Biochemist: Let's go through a nanobody against the arabinose operon regulatory protein from Mycoplasmatota, looking at what each mutation does at the interface. The sequence we have may be only one domain of the protein.
The target sequence is: MNIKSHTNKTEQIIQNAVKYINSNYSDLNVSLESVSDYLNISVSYLSMLFSKNQKISFNKYLVKVRMEKAKELLKFTKDKVINISRLVGYNEVYYFSHSFKKYTGVSPKEFRANV
The starting nanobody sequence is: QVQLQESGGGLVAAGGSLRLSCAASGNISRIVAVGWYRQAPGKERELVASIFSDGDTDYADSVKGRFTISRDNAKNTVYLAMASLKPEDTAVYYCAAMVPQSEDPDDFDGGEYNYWGQGTQVTVSS

Predicted structure:
């Protein structure tokens, strides 16, 4: 197995992981475990490869995808925050709102009021 | 209206383990999260770990993989299991509870911890 062929496989693995996350972020069950099972590789291998390739951890990337989508929904819709939390993959609105404030610095309500 | 009582602190050698307990009493039905904070001498109080009513947890980077927060609903008690303790973990540890000011979830401001225990000392010897 040559070096170029191996590099293409690892890039393909990460591209598939990113595609899976971007298509499935609304499923509260998305995790290192579920994505590693989908890709048929170990959790530790996916975690290491993802961090190396994407420069942030898997979990930070997932939070980023969910929170950027939440910002869009807050800006462009009038949906209640509890509904937005479900749409972006959170089971409970209080944890979602806490995580959103950690990510953006303001609550979902404050974010909407300022856009 | 919410009372929090910590226990389980003490002196432990580096590499050792402790388990802190936080018993909640009073009007506990509206608690949405419990957190453990610590304050080392000369430092600001920092959030170490939290657990939300749905079971979601967060950890500070400095304790990930070493500390585990958990909850026993039957005893209304939250635990912080601390392993592989280091001298830099030496601090007063505080239990804190988050109770929303509004009953409307859409008005939730992301939450502040508004009920506090008195603290328990953890000292890790080198």
């Amino acid at each position: 197995m040559n070096i170029k062929s191996h590099t293409n496989k690892t890039e393909q693995i990460i591209q598939n992981a990113v595609k899976y996350i971007n298509s499935n972020y609304s499923d509260l069950n998305v995790s290192l475990e579920s994505v590693s099972d989908y890709l048929n590789i170990s959790v530790s291998y996916l975690s290491m490869l993802f961090s190396k390739n994407q420069k942030i951890s898997f979990n930070k990337y997932l939070v980023k995808v969910r929170m950027e989508k939440a910002k869009e929904l807050l800006k462009f819709t009038k949906d209640k925050v509890i509904n937005i939390s479900r749409l972006v993959g959170y089971n409970e609105v209080y944890y979602f709102s806490h995580s959103f404030k950690k990510y953006t610095g303001v609550s979902p309500k404050e974010f909407r009021a300022n856009v | 209206q919410v009372q929090l009582q910590e226990s389980g602190g003490g002196l432990v050698a580096a590499g050792g383990s402790l388990r802190l307990s936080c018993a909640a009493s009073g009007n506990i039905s509206r608690i949405v999260a419990v957190g453990w904070y610590r304050q080392a001498p000369g430092k600001e109080r920092e959030l170490v770990a939290s657990i939300f009513s749905d079971g979601d947890t967060d950890y500070a980077d400095s304790v990930k993989g070493r500390f585990t927060i958990s909850r026993d609903n039957a005893k209304n008690t939250v635990y912080l299991a601390m392993a592989s303790l280091k001298p830099e973990d030496t601090a007063v540890y505080y239990c804190a509870a988050m109770v929303p000011q509004s009953e409307d979830p859409d008005d939730f401001d992301g939450g502040e911890y508004n009920y506090w225990g008195q603290g328990t000392q953890v000292t890790v010897s080198s």
How does the starting design sit?

Structural biologist: Before that, a caution: the structures are computer models, and how well each variant binds is estimated from those modelled interfaces, not measured. Numbering is sequential along each chain, not an antibody scheme.

The nanobody sits on a mostly helical patch of the target. At its centre are the target's Y94, Y95 and H98, with E92 on a neighbouring loop and lysines K80, K101, K102 and K109 around it. From CDR1, V32 rests on Y94. From CDR2, F52 covers Y94, Y95 and H98, D56 lies against Y95, D58 hydrogen-bonds to Y95, and S53 hydrogen-bonds to E92. D54 also sits by E92, and both are negatively charged. CDR3 brings P100, P105 and F108 to Y94 and its surroundings, while D106 reaches K80 and V81 and D107 forms a salt bridge with K109. The backbones of D109 and G110 hydrogen-bond to K101 and H98.

Biochemist: That is our first working design. Take D56W+D106M, one mutation in CDR2 and one in CDR3. Is predicted binding impaired?

Structural biologist: Yes, impaired, so the starting design stays. W56 still covers the target's Y95 and adds Y90. At 106, the aspartate touches K80 and V81, and its side chain hydrogen-bonds to the backbone of V81 and I82. M106 keeps only the contact with V81. Methionine can't replace those hydrogen bonds, which probably accounts for some of the loss, though W56 may share the blame.

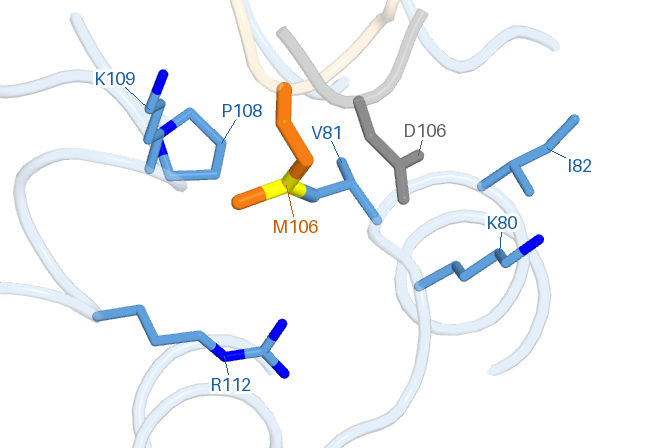
Close-up of D106M, with the old side chain in gray, the new one in orange, and the target's K80, V81, I82, P108, K109 and R112 in blue. Each close-up shows one of several predicted models, with close polar atoms joined by dashes; some don't hold up in repeat predictions, and the text doesn't count them.

Biochemist: Next, D56L+D107N+G110R. Is that variant worth pursuing for binding?

Structural biologist: No, it is predicted to bind worse, and the working design is unchanged. L56 stays against the target's Y95. N107 keeps a hydrogen bond to K109 but gives up the salt bridge. At 110, the glycine's backbone hydrogen bond to H98 disappears, and R110 lies along K101 instead. D109 also loses its backbone bond to K101, while D58 gains contact with H98. Placing a positive arginine beside a positive lysine is a likely contributor, but three mutations arrive together and can't be separated.

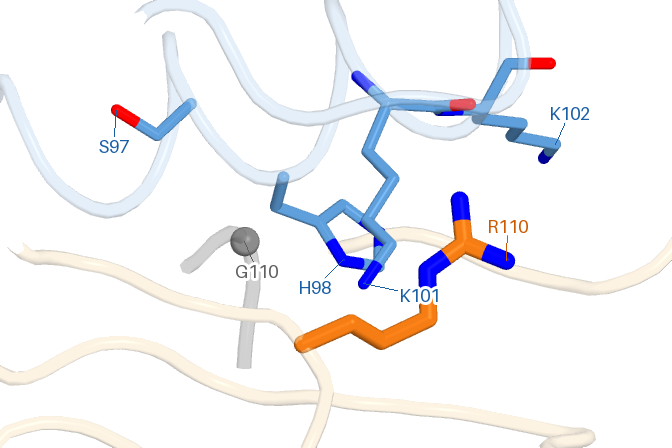
Close-up of G110R, with the target's S97, H98, K101 and K102.

Biochemist: Would S53Y+P100L help or hurt the interaction with the target?

Structural biologist: Hurt, according to the prediction, so we stay with the starting design. S53 in CDR2 hydrogen-bonds to the target's E92, whereas Y53 finds no lasting contact. In CDR3, L100 rests on Y94 just as P100 does. The lost hydrogen bond is the likelier cause, though the proline change can't be ruled out.

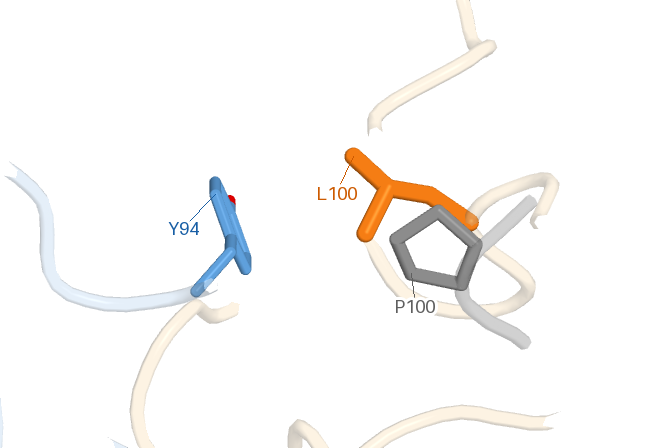
Close-up of P100L beside the target's Y94.

Biochemist: Would D56N+F108V be a step backward for this binder?

Structural biologist: No, a step forward in predicted binding, and a plain one. This variant becomes the working design. N56 lies against the target's Y95 as the aspartate does. V108 keeps Y94, gives up S97, and gains V81 and V93. Nearby, D58 now touches H98, M98 reaches Y94, and D54 is no longer in close like-charge contact with E92. There are costs too: P105 leaves Y94, D109 loses its backbone bond to K101, and K64 comes near K102, another positive charge. Valine's smaller side chain may suit this hydrophobic spot better, but the credit belongs to the pair.

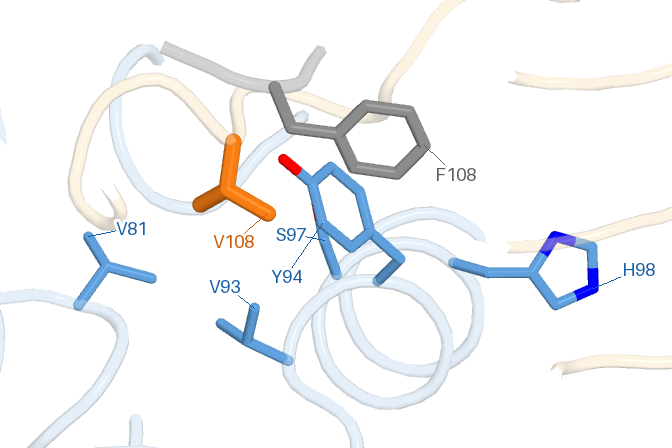
Close-up of F108V, with the target's V81, V93, Y94, S97 and H98.

Biochemist: From that new working design, good or bad for predicted binding: N56R+Q101K?

Structural biologist: Bad, so both mutations are dropped. R56 still lies against the target's Y95, but it also comes close to the target's R66. Position 101, in CDR3, has no lasting contact with either side chain. Repulsion between the two arginines is a reasonable inference for the loss, although Q101K isn't tested alone.

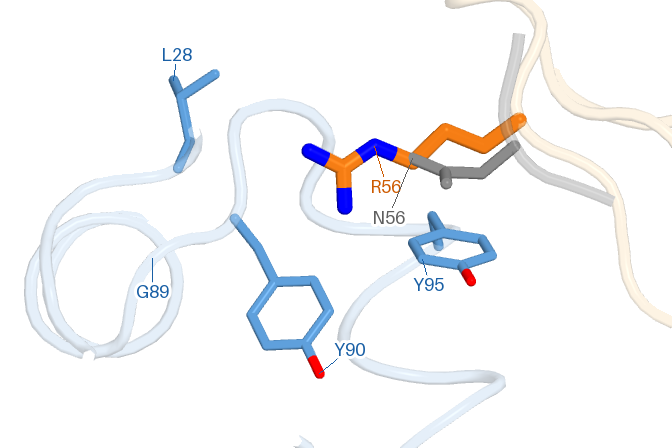
Close-up of N56R, with the target's L28, G89, Y90 and Y95.

Biochemist: State whether F52L+P105Y is favourable or unfavourable for binding.

Structural biologist: Unfavourable, with a large predicted loss. The working design stays. F52 is the CDR2 aromatic covering the target's Y94, Y95 and H98, and P105 in CDR3 touches I82. The model can't place either replacement reliably, so there are no new contacts to interpret. Leucine has no aromatic ring and less bulk to cover that patch, which may explain part of the damage.

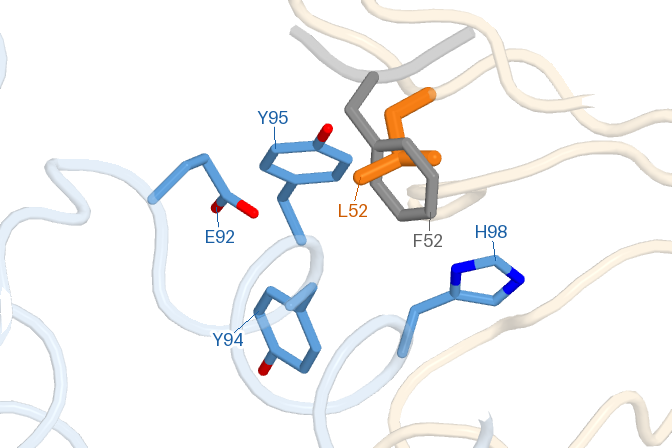
Close-up of F52L, with the target's E92, Y94, Y95 and H98.

Biochemist: Now V32M+N56I, in CDR1 and CDR2. Is predicted binding impaired?

Structural biologist: Yes, and severely, so neither mutation is kept. Yet M32 still rests on the target's Y94, and I56 still lies against Y95. Those contacts don't explain such a large drop, and the pair doesn't show which mutation matters more.

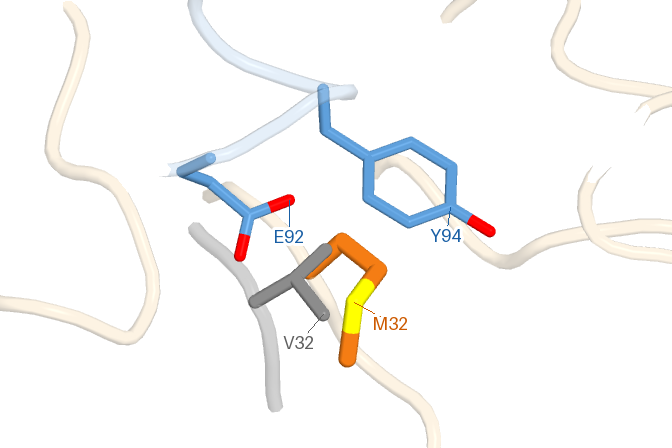
Close-up of V32M, with the target's E92 and Y94.

Biochemist: Is the D54F+Y59W variant worth pursuing for binding? Both are in CDR2.

Structural biologist: Not for binding; the prediction is about the same, and the working design stays as it is. That is surprising, because the contacts look richer. D54 only touches the target's E92, while F54 covers N91 and E92 and adds a backbone hydrogen bond to E92. F52 also reaches E92, S53 makes a backbone bond to it, and N56 hydrogen-bonds to N91. K64 moves away from K102, but M98 loses Y94. W59 grazes K102 much as Y59 does. Nothing here clearly explains why the gains don't pay off.

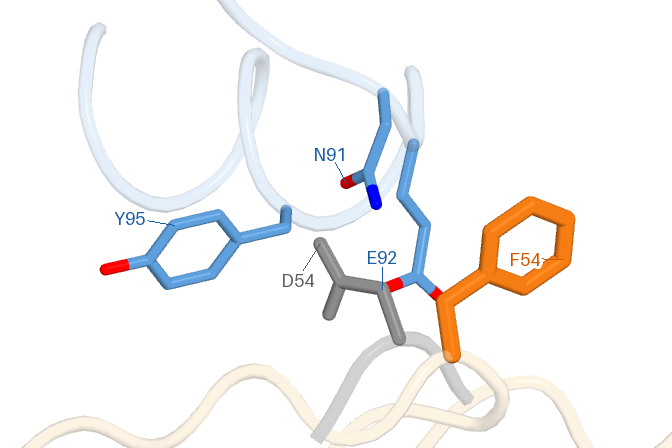
Close-up of D54F, with the target's N91, E92 and Y95.

Biochemist: Would N56L+V108F help or hurt? The second mutation restores the original phenylalanine.

Structural biologist: Hurt, by the prediction, so N56 and V108 remain. L56 keeps to the target's Y95. F108 regains S97 and holds Y94, but leaves V81 and V93. P105 picks up V93 and Y94, D109 recovers its backbone bond to K101, and K64 is no longer crowded by K102. Against that, D58 loses both its hydrogen bond to H98 and its contact there. That lost polar contact is a plausible cost, but the two mutations remain tangled.

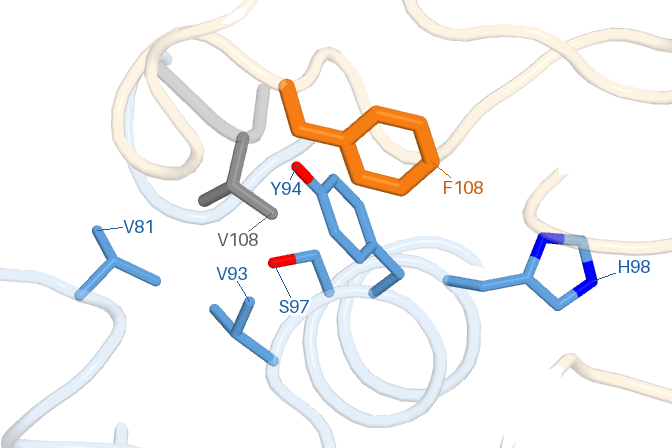
Close-up of V108F, with the target's V81, V93, Y94, S97 and H98.

Biochemist: Would S50V+F52N+G110Q be a step backward for this binder?

Structural biologist: Yes, predicted binding worsens a great deal, and the working design stands. The whole binder shifts. S50 merely brushes the target's H98, while V50 meets E92 and Y95. N52 hydrogen-bonds to E92 and touches Y94, but no longer covers Y95 or H98. G110's backbone bond to S97 is gone, and Q110 has no lasting contact. L47 moves onto Y95 and H98, N56 swaps Y95 for N91, D54 leaves E92, and D58 loses its hydrogen bond to H98. Small, polar asparagine is probably a poor substitute for phenylalanine on this aromatic patch, but three mutations share the result.

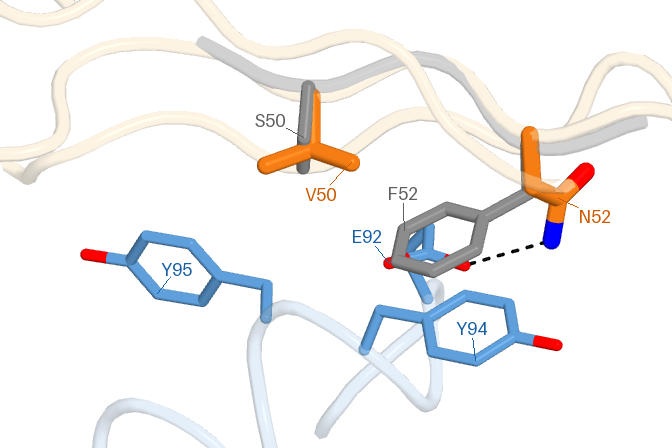
Close-up of F52N and S50V, with the old binder laid onto the new pose and the target's E92, Y94 and Y95 shown.

Biochemist: Good or bad for predicted binding: S50T+N56D? That puts the original aspartate back at 56.

Structural biologist: Bad, and by a large margin, so the working design keeps S50 and N56. T50 grazes the target's H98 as serine does, and D56 still lies against Y95. The only listed loss is M98's contact with Y94. Restoring a negative charge in the neighbourhood of E92 may be unhelpful, but S50T could contribute too.

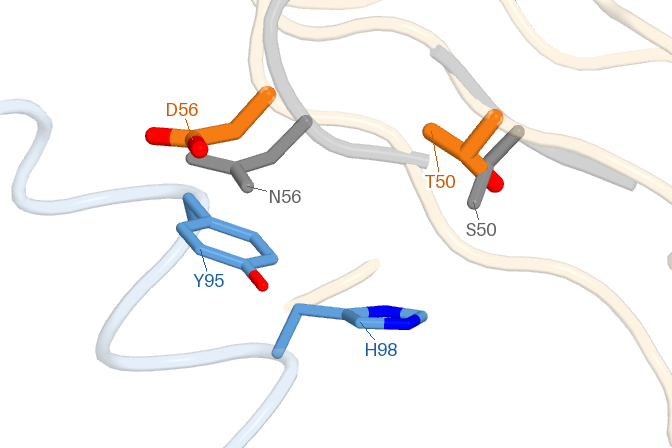
Close-up of N56D and S50T, with the target's Y95 and H98.

Biochemist: State whether N56I+Y59I is favourable or unfavourable for binding.

Structural biologist: Unfavourable, again with a large predicted loss, so nothing is carried forward. I56 remains on the target's Y95, and I59 grazes K102 as the tyrosine does. E112 gains a salt bridge with K101 and K64 moves away from K102, while D54 loses E92. The contacts don't explain the size of the drop. Still, N56I has now done badly with two different partners, which makes it a suspect.

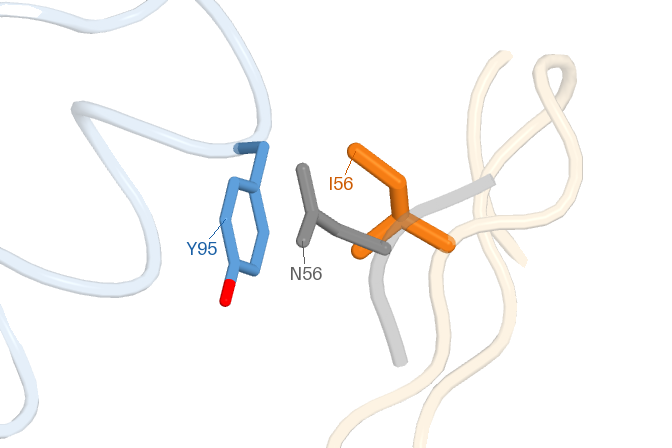
Close-up of N56I beside the target's Y95.

Biochemist: Is predicted binding impaired by S50P+D54Y?

Structural biologist: Not at all; it's enhanced, plainly so, and this variant becomes the working design. P50 only grazes the target's H98, as serine does. Y54 covers N91 and E92, with a backbone hydrogen bond to E92. Around it, F52 also meets E92, S53 adds a backbone bond to E92, and N56 hydrogen-bonds to E92. Replacing an acid beside acidic E92 with a neutral aromatic probably helps. But D54F did that without a gain, so the partner mutations may matter as well.

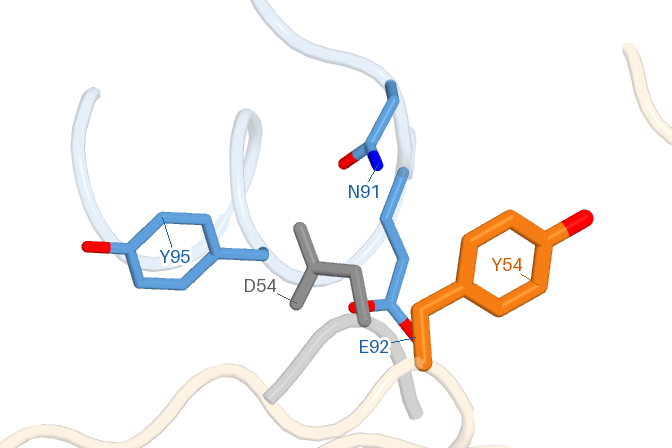
Close-up of D54Y, with the target's N91, E92 and Y95.

Biochemist: With P50 and Y54 in place, is the D58N+D109M variant worth pursuing for binding?

Structural biologist: No, it is predicted to bind far worse, and the working design holds. D58 now hydrogen-bonds to the target's H98, rests against it, and forms a salt bridge with K102. N58 keeps K102 through a hydrogen bond but loses H98. M109 shifts a light touch from the target's K109 to E110. N56 loses its bond to E92, M98 leaves Y94, and D106 leaves K80. Uncharged asparagine can't form the salt bridge, a likely part of the loss, though M109 came with it.

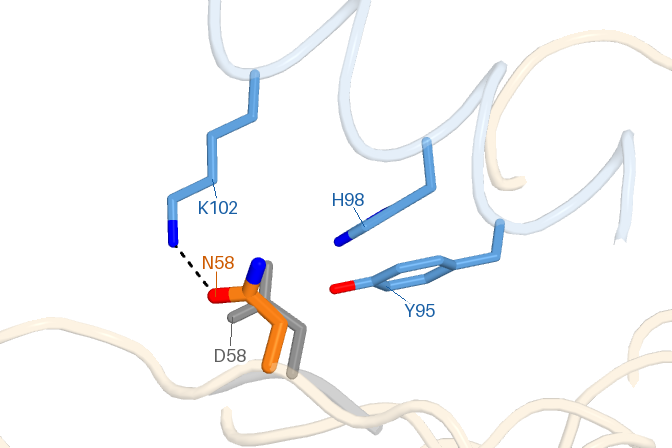
Close-up of D58N, with the target's Y95, H98 and K102.

Biochemist: Would N56R+D58Q help or hurt the interaction?

Structural biologist: Hurt, and badly, by the prediction, so both original residues stay. R56 remains on the target's Y95 but loses N56's hydrogen bond to E92. Q58 hydrogen-bonds to H98 and S99 and touches Y95, yet has no salt bridge with K102. F52 also leaves E92, and M98 leaves Y94. The missing negative charge at 58 may outweigh the extra hydrogen bond, with R56 as a possible second cause.

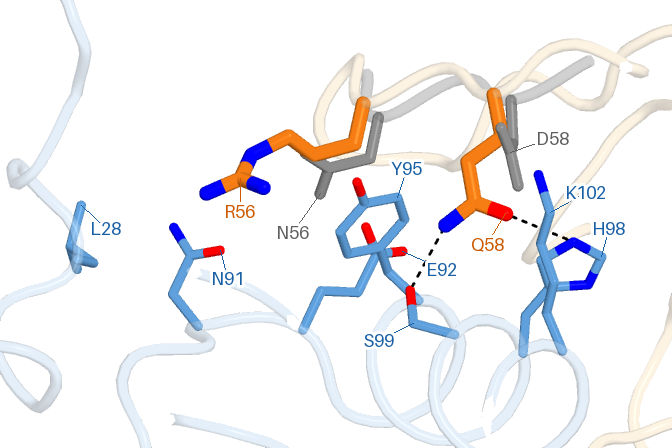
Close-up of D58Q and N56R, with the target's L28, N91, E92, Y95, H98, S99 and K102.

Biochemist: Would D58L+D106G+D109N be a step backward?

Structural biologist: Yes, a large one in predicted binding, and the working design doesn't change. The binder shifts again. L58 touches the target's Y95 and H98 but loses the hydrogen bond to H98 and the salt bridge with K102. D106 has a salt bridge with K80, while G106 only skims V81. N109 lightly meets S107 and E110 in place of K109. F52 leaves E92, and S53 loses both its hydrogen bonds there. Removing three negative charges from a lysine-rich surface is the likely problem, though their shares can't be divided.

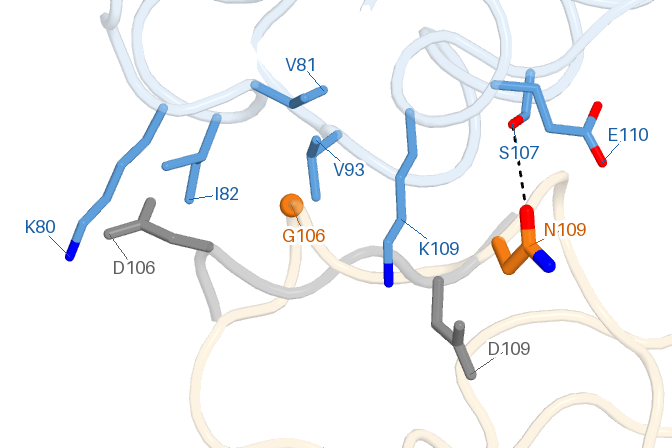
Close-up of D106G and D109N, with the target's K80, V81, I82, V93, S107, K109 and E110.

Biochemist: Good or bad for predicted binding: V32L+G111K?

Structural biologist: Bad, so V32 and G111 stay. L32 still rests on the target's Y94. G111 has a slight contact with Y94, and K111 has none that lasts. P100 also loses Y94. Less cover over that tyrosine may play a part, but the contacts don't show which mutation is responsible.

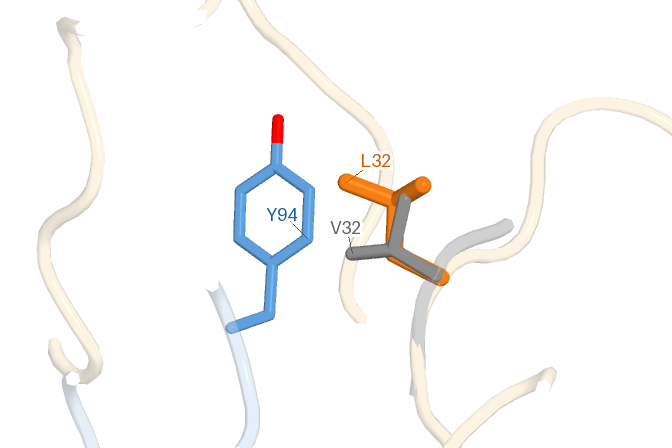
Close-up of V32L beside the target's Y94.

Biochemist: State whether V99T+E103D+E112Q, all in CDR3, is favourable or unfavourable for binding.

Structural biologist: Favourable; predicted binding is plainly better, and the variant becomes the working design. The mutated residues themselves explain little. T99 and D103 have no lasting target contact, like the residues they replace, and Q112 only brushes the target's K101. The changes are next door: D104 forms a salt bridge with K109, D107 lies against K109, and V108's backbone hydrogen-bonds to S97. The benefit may therefore be indirect, and it can't be assigned to one mutation.

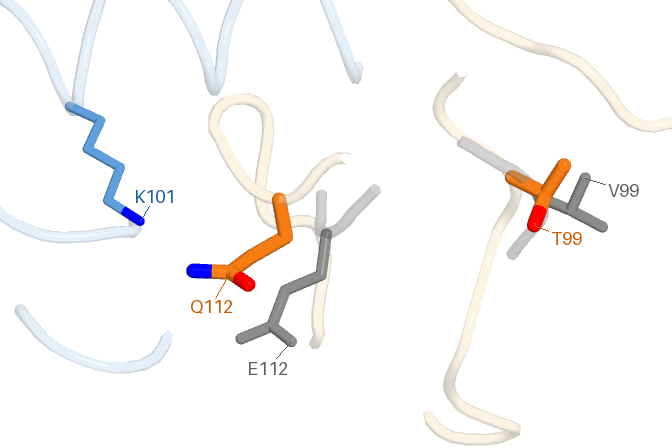
Close-up of E112Q and V99T beside the target's K101.

Biochemist: Where does that leave us overall?

Structural biologist: With this last variant as the best of all, predicted to bind far better than the starting design. It carries S50P, D54Y, D56N, V99T, E103D, F108V and E112Q.
The final sequence is: QVQLQESGGGLVAAGGSLRLSCAASGNISRIVAVGWYRQAPGKERELVAPIFSYGNTDYADSVKGRFTISRDNAKNTVYLAMASLKPEDTAVYYCAAMTPQSDDPDDVDGGQYNYWGQGTQVTVSS

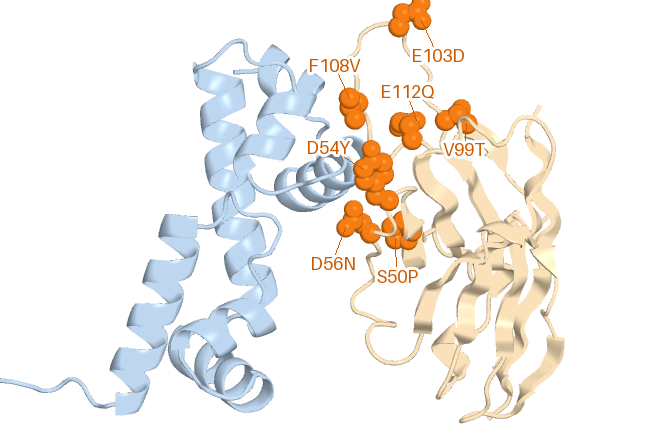
The whole final complex, with the target in pale blue, the binder in pale orange, and the side chains that differ from the start as orange spheres.

Biochemist: So what does this target want from a binder?

Structural biologist: The predictions favor an aromatic centre, polar contacts at E92, and acids facing the lysines. At 52, phenylalanine covers the target's Y94, Y95, H98 and E92; leucine and asparagine both came with large losses. At 32, valine on Y94 is favored over methionine or leucine. Valine at 108 also looks better than phenylalanine, although position 56 changed each time the two were swapped.

Around E92, serine at 53 and tyrosine at 54 serve the final design well. Phenylalanine at 54 roughly broke even, in different company. At 56, asparagine is the favored choice: it touches Y95 and hydrogen-bonds to N91 and E92. Variants with aspartate, leucine, isoleucine or arginine there all fell behind it, always alongside other mutations.

For the lysines, keep aspartate at 58, where it meets H98 and K102. Asparagine, glutamine and leucine all came with large losses. Aspartates at 104, 106, 107 and 109 face K80, K101 and K109, and variants that neutralised 106, 107 or 109 all did worse. Glycine at 110 is also worth keeping for its backbone bond to S97.

Biochemist: And what should be avoided?

Structural biologist: The predictions advise against adding positive charge near the target's lysines or R66, removing the aspartates that face those lysines, or shrinking the aromatic at 52. They also warn against judging by contact alone: isoleucine at 56 kept its place on Y95, yet both variants carrying it fared far worse. Because every variant combined mutations, these remain preferences, and testing the changes singly would sharpen them.